The target is a bacterial protein containing an Ada DNA repair metal-binding domain, and the sequence used here may be just one domain of it. The site combines a helical stretch with neighbouring loops and strands.

Target sequence: MSKAWRLVGADGNSYDSDRPGALGGHRRSRIYGRLDCRAALQAIARGGYVKNRVFFLNQTDARAAGYRPCAVCLPQDYARWKMQQDQAAASR

Starting nanobody (VHH): QLQLVESGGGLVQAGGSMRLSCAASGSFDINNIGWHRQAPGKQRELVAAILSGSTYYDDSVKGRFTISRDNTKNTVYLQMNSLKVEDTAVYYCARFVIHRGEFDYWGQGTQVTVSS

Co-folded model of the target and the binder:
């Protein structure tokens, strides 16, 4: 099989995949979201963002790699993530 | 087989207007197309784009340039108004590949020259 897509795995390292990523992310902000997220596409159009663009096979890999969901294009996942962060802070 | 072909460039006085066309061959979809330009000695820069139904403009052209598409002609246009000498460049259209985050199928380019 052809490994034509560079993705980021659960360990945060790049690997070549035979499947395209289902999600996109930004290496510096550590936010992941939909490939067609309008906020991400606007940043790509302004330039500079493309060099920090990464891709994930799924949400599990993105979360394990330390990225959080985009509040704009994944609002339910973001709310769930935020609740988990608030609960962890309350516990310690 | 898959091609983007730019046309419509030429010489124009500052303050003038010009429309560029980016014709897509065959079954080439035009949902994600960007117009880029490259002035002599400079790097190619994204000027305007249609990306997944949204339009984007570089700050240097905002309010002066308008990107649009005509699905019946499979063509993307760049309407350039209030042209300035600094808009002088070769203009290219290219497809944005959302799964790779990069542009491909670069056309040959069309020269736009704005004289003062």
């Amino acid at each position: 099989m052809s490994k034509a897509w560079r993705l980021v795995g659960a360990d945060g390292n790049s690997y070549d995949s035979d499947r395209p990523g289902a999600l996109g992310g930004h290496r510096r902000s550590r936010i992941y979201g939909r490939l067609d997220c309008r906020a991400a596409l606007q940043a790509i159009a302004r330039g500079g963002y493309v060099k920090n663009r990464v891709f994930f096979l799924n949400q599990t890999d993105a979360r394990a790699a330390g990225y959080r969901p985009c509040a704009v294009c994944l609002p339910q996942d973001y709310a769930r993530w935020k609740m988990q962060q608030d609960q962890a802070a309350a516990s310690r | 087989q898959l091609q983007l072909v730019e046309s419509g460039g030429g010489l124009v006085q500052a303050g003038g207007s010009m429309r560029l066309s980016c014709a897509a061959s065959g079954s080439f979809d035009i949902n994600n197309i960007g117009w880029h330009r490259q002035a002599p000695g400079k790097q190619r820069e994204l000027v305007a784009a249609i990306l997944s139904g949204s339009t984007y403009y570089d700050d240097s052209v905002k309010g002066r340039f308008t990107i649009s598409r005509d699905n019946t002609k499979n063509t993307v246009y760049l309407q350039m108004n209030s042209l300035k000498v600094e808009d002088t460049a070769v203009y290219y259209c290219a497809r944005f590949v959302i799964h790779r985050g990069e542009f491909d199928y670069w056309g040959q380019g069309t020269q736009v020259t704005v004289s003062s």

Numbering runs sequentially along each chain, not by an antibody scheme. All structures and binding effects here are computed predictions, and experiments could tell a different story. Each variant is built on, and compared with, the best design so far, called the incumbent.

### Variant 1: Tyr56Ile + Arg100Met

Tyr56Ile in CDR2 plus Arg100Met in CDR3 is predicted to impair binding. The pair trades an aromatic ring and a positive charge for aliphatic side chains. Neither this variant nor the start docks reliably, so contacts cannot explain the difference. The start remains the incumbent.

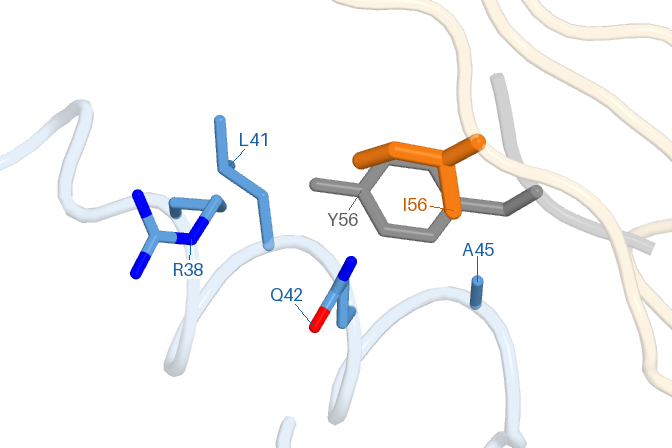
Tyr56Ile, with the old side chain in gray, the new one in orange, and target Arg38, Leu41, Gln42 and Ala45 in blue. In every panel, a dashed line is a polar contact in that particular model; the text goes by what most predictions agree on, which may be fewer bonds.

### Variant 2: Ser54Trp

On its own, Ser54Trp in CDR2 is predicted to improve binding greatly. The nanobody now adopts a well-defined pose, with Trp54 lying against Arg38 on the target helix. An indole offers a broad face to arginine's long chain and flat guanidinium group, which plausibly anchors the loop. This becomes the incumbent.

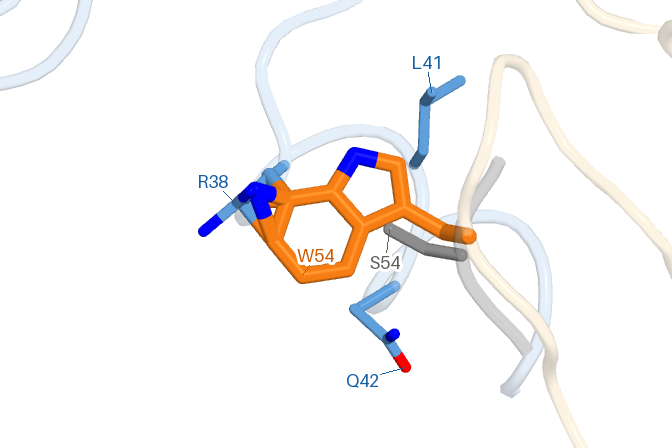
Ser54Trp beside target Arg38, Leu41 and Gln42.

### Variant 3: Ser52Asp + Arg100Pro

Predicted binding is badly impaired by Ser52Asp + Arg100Pro. In the incumbent, Ser52 of CDR2 grazes target Asp36 and Leu41, while Arg100 rests on target Trp5 and hydrogen-bonds to the backbone of Ala4. The variant cannot be placed with confidence. Aspartate might repel Asp36, and proline might distort CDR3 while giving up arginine's contacts, but the effects cannot be separated.

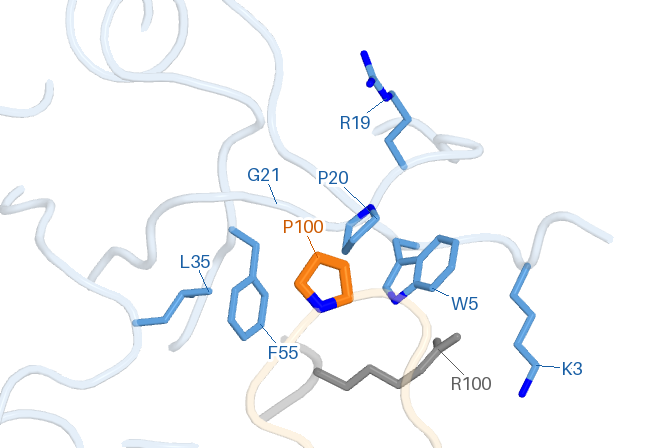
Arg100Pro overlaid on the earlier design's pose, near target Lys3, Trp5, Pro20 and Phe55.

### Variant 4: Trp54Ser + Tyr56Phe

Trp54Ser + Tyr56Phe leaves predicted binding about the same. Position 54 loses its hold on target Arg38, but position 56, which met only Ala45 as tyrosine, now covers Leu41, Gln42 and Ala45 of the helix. A gain at one position may offset a loss at the other. The incumbent keeps Trp54.

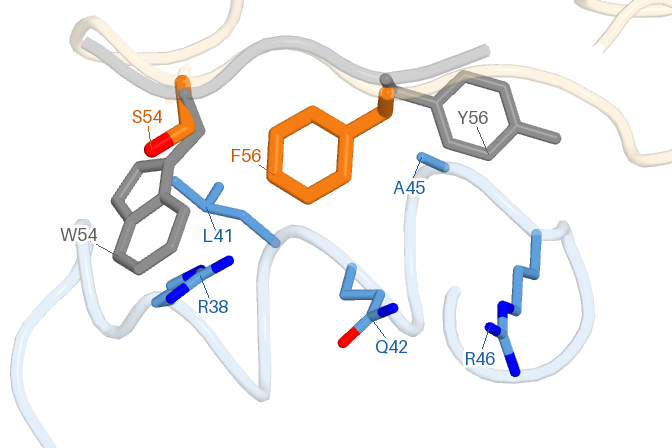
Trp54Ser + Tyr56Phe along target Arg38, Leu41, Gln42 and Ala45.

### Variant 5: Ser52Gly + Tyr56Phe

Together, Ser52Gly + Tyr56Phe are predicted to improve binding. Gly52, like serine, only skims target Asp36 and Leu41. Phe56 extends its contact from target Ala45 to Arg38, Leu41 and Gln42, and the binder's Trp54 gains a hydrogen bond to the Asp36 backbone.

Dropping the hydroxyl may let the ring settle along the helix, while glycine may let CDR2 adjust its backbone. Neither mutation is tested alone, and both are carried forward.

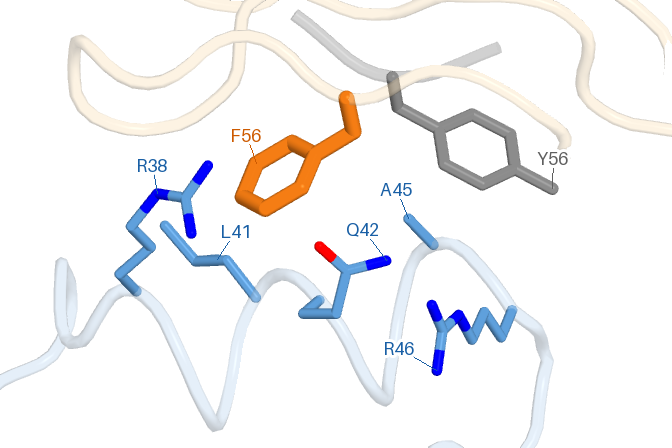
Tyr56Phe with target Arg38, Leu41, Gln42, Ala45 and Arg46.

### Variant 6: Trp54His + Phe96Asn

Combining Trp54His with Phe96Asn in CDR3 is predicted to impair binding severely. The incumbent uses Trp54 to engage target Asp36 and Arg38, and Phe96 to cover target Leu41 and Ile44. With smaller, more polar residues at both positions, no convincing pose remains, probably because too much aromatic surface is gone.

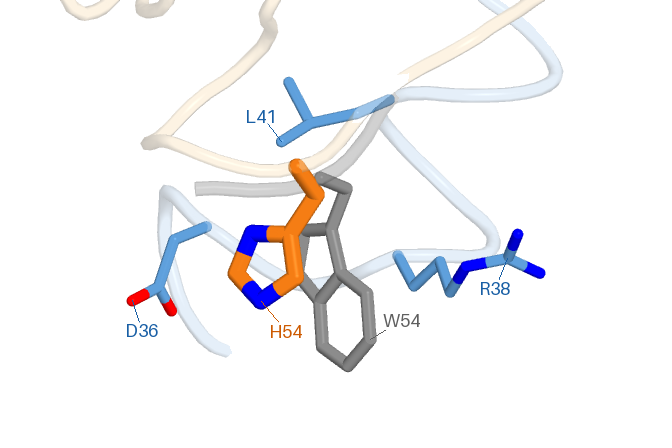
Trp54His superimposed on the earlier design's pose, with target Asp36, Arg38 and Leu41.

### Variant 7: Phe56Met + Gly101Ala

Binding is predicted to improve with Phe56Met + Gly101Ala. Met56 retains target Leu41 and Gln42 but gives up Arg38 and Ala45. In CDR3, Gly101 only brushes target Ile44, Val50 and Phe55, whereas Ala101 sits against Ile44.

The added methyl may fill a small hydrophobic gap, and flexible methionine may fit the helix well despite its smaller footprint. Either could account for the gain, and both enter the incumbent.

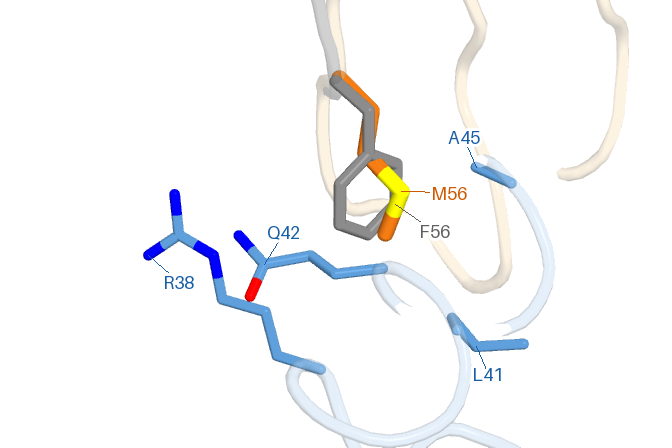
Phe56Met next to target Arg38, Leu41, Gln42 and Ala45.

### Variant 8: Ile98Leu + His99Leu

The adjacent CDR3 mutations Ile98Leu + His99Leu are predicted to impair binding sharply. Ile98 spans target Leu35, Asp36 and Leu41, but Leu98 keeps only Leu41. Position 99 holds on to target Pro20 and loses Leu35. The binder's Phe96 also parts from Leu41, and Ala101 from Ile44, suggesting that the whole loop sits differently.

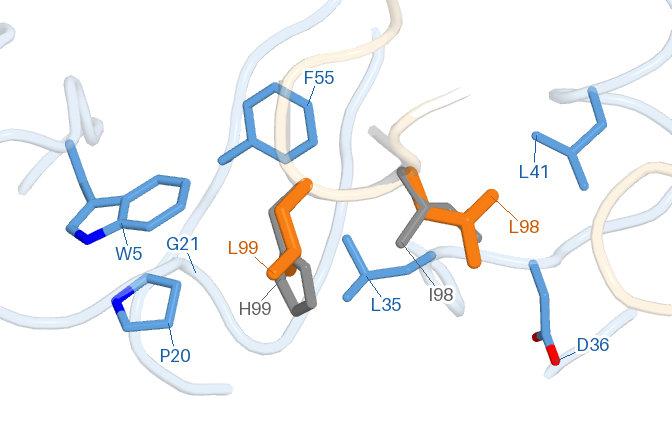
Ile98Leu + His99Leu among target Pro20, Leu35, Asp36 and Leu41.

### Variant 9: Phe96Val

Phe96Val alone is predicted to impair binding greatly. Phenylalanine bridges target Leu41 and Ile44, and with valine the nanobody has no dependable placement. Valine is still hydrophobic, so the likely problem is its short reach and branched shape.

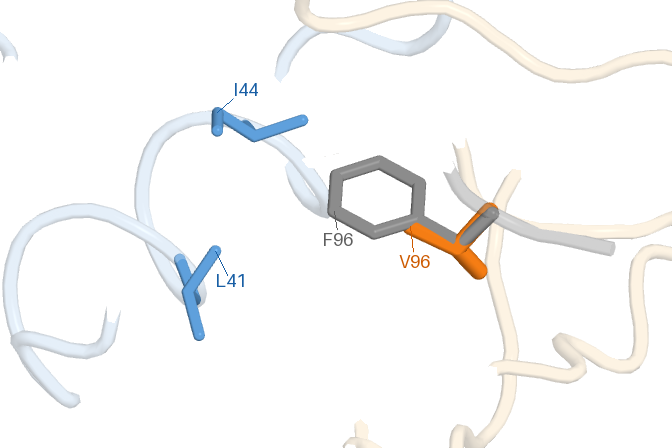
Phe96Val opposite target Leu41 and Ile44.

### Variant 10: Ile98Trp + Arg100Gly

With Ile98Trp + Arg100Gly, predicted binding is heavily impaired. The incumbent sets Ile98 against target Leu35, Asp36 and Leu41, and Arg100 against Trp5, whereas the variant's pose is uncertain. Tryptophan may be too bulky for its slot, and glycine removes a packing side chain and may loosen CDR3.

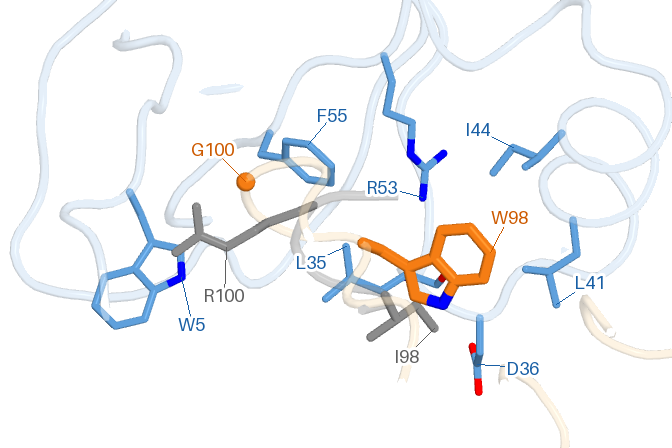
Ile98Trp + Arg100Gly with target Trp5, Leu35, Asp36 and Leu41.

### Variant 11: Arg100Tyr

The single mutation Arg100Tyr is predicted to impair binding by a wide margin. Arginine lies against target Trp5, and tyrosine yields no trustworthy pose. A flexible, positively charged side chain can make a cation–π interaction with an indole, which a rigid, neutral ring may be unable to replace here.

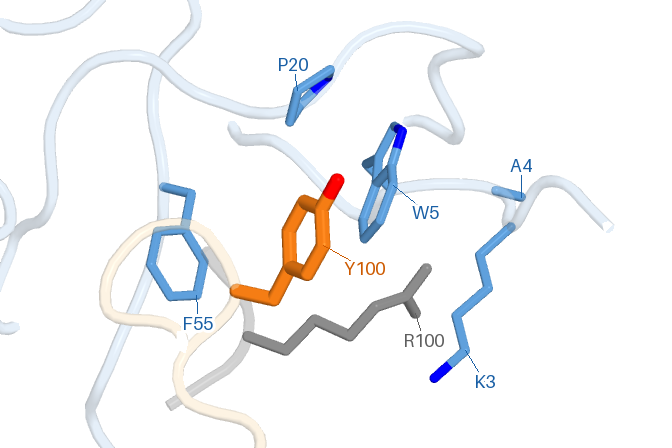
Arg100Tyr near target Lys3, Ala4, Trp5, Pro20 and Phe55.

### Variant 12: His99Met

His99Met is predicted to impair binding. Histidine touches both Pro20 and Leu35 in the target's loops, while methionine reaches only Pro20. Leucine loses the same contact in variant 8, so a compact, flat ring may be better at spanning the two.

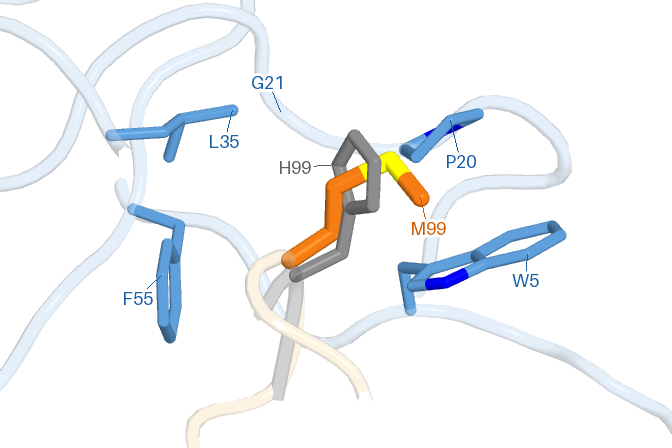
His99Met amid target Trp5, Pro20, Gly21 and Leu35.

### Variant 13: Thr55Arg + Phe96Tyr

The prediction for Thr55Arg + Phe96Tyr is strongly impaired binding. Thr55 in CDR2 makes glancing contact with target Arg38, and Arg55 finds no lasting partner. Tyr96 still meets target Leu41 and Ile44, but the binder's Ile98 loses Leu41 and Ala101 loses Ile44. The extra hydroxyl may displace CDR3, or the new positive charge may be unwelcome near Arg38.

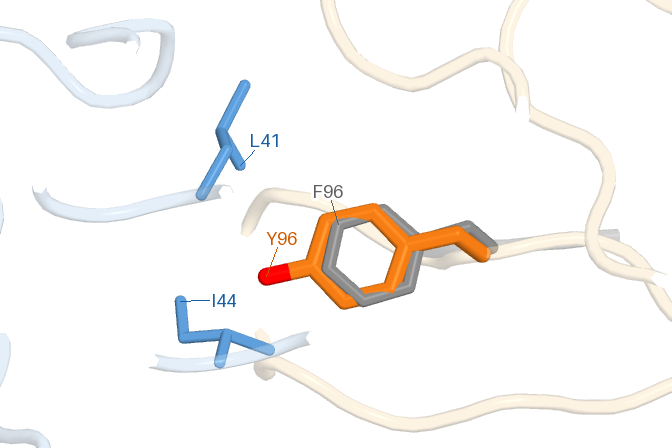
Phe96Tyr facing target Leu41 and Ile44.

### Variant 14: Trp54Ser + Ile98Leu

Pairing Trp54Ser with Ile98Leu is predicted to impair binding severely. Ser54 stays against target Arg38 and hydrogen-bonds to it, replacing tryptophan's bond to the Asp36 backbone. Leu98 keeps isoleucine's target partners, Leu35, Asp36 and Leu41. The contacts do not readily explain so large a drop.

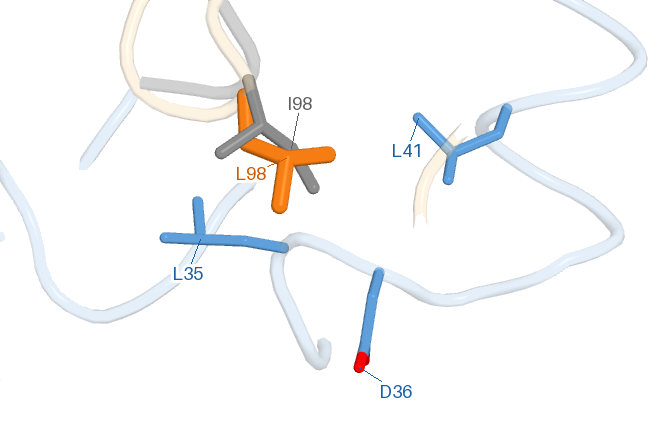
Ile98Leu beside target Leu35, Asp36 and Leu41.

### Variant 15: Leu51Gln + Met56Tyr

In CDR2, Leu51Gln + Met56Tyr is predicted to impair binding greatly. Both original residues press on target Leu41, with Met56 also meeting Gln42, and the variant no longer docks convincingly. An amide and a hydroxyl may be costly to bury beside that leucine, though their separate effects are unknown.

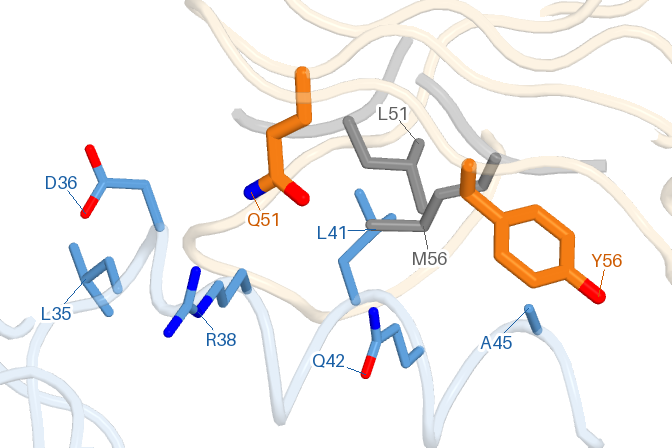
Leu51Gln + Met56Tyr around target Arg38, Leu41, Gln42 and Ala45.

### Variant 16: Leu51Ile

Leu51Ile sharply impairs predicted binding. Isoleucine still touches target Leu41, but in CDR3, Phe96 loses Leu41 and Ile98 loses both Asp36 and Leu41. Moving the side-chain branch closer to the backbone apparently upsets how the two loops fit around the same target residue.

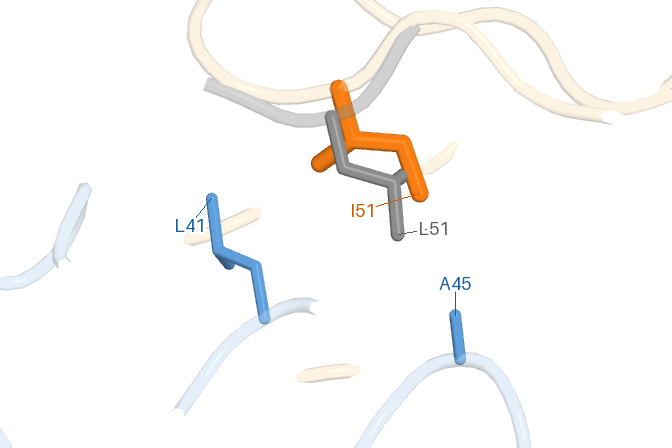
Leu51Ile with target Leu41 and Ala45.

### The final design

Variant 7 is the best overall. It carries Ser52Gly + Ser54Trp + Tyr56Met + Gly101Ala relative to the start, is predicted to bind far better, and has a confidently modelled interface.

Final sequence: QLQLVESGGGLVQAGGSMRLSCAASGSFDINNIGWHRQAPGKQRELVAAILGGWTMYDDSVKGRFTISRDNTKNTVYLQMNSLKVEDTAVYYCARFVIHRAEFDYWGQGTQVTVSS

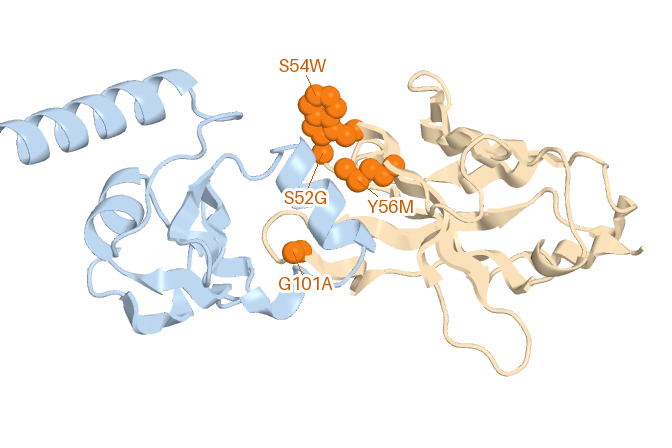
The final complex, with the target in pale blue, the binder in pale orange, and side chains that differ from the start as orange spheres.

### What this target wants

The predictions favor a closely fitted hydrophobic surface around target Leu41, supplied by the binder's Leu51, Met56, Phe96 and Ile98. Alongside them, small Ala101 meets target Ile44 and framework Leu46 meets Ala45. Methionine and phenylalanine at 56 both appear in improved designs, as does glycine at 52, though always with a partner mutation.

Around this core, they favor two tryptophan–arginine pairings: binder Trp54 on target Arg38, with a hydrogen bond to the Asp36 backbone, and binder Arg100 on target Trp5. Histidine at 99 is preferred for linking target Pro20 and Leu35.

The clearest things to avoid are isoleucine at 51, valine at 96, tyrosine at 100 and, less severely, methionine at 99. Paired mutations also cast doubt on polar groups at 51 or 96 and on replacing Ile98. In these models, side-chain shape matters even when hydrophobicity is preserved.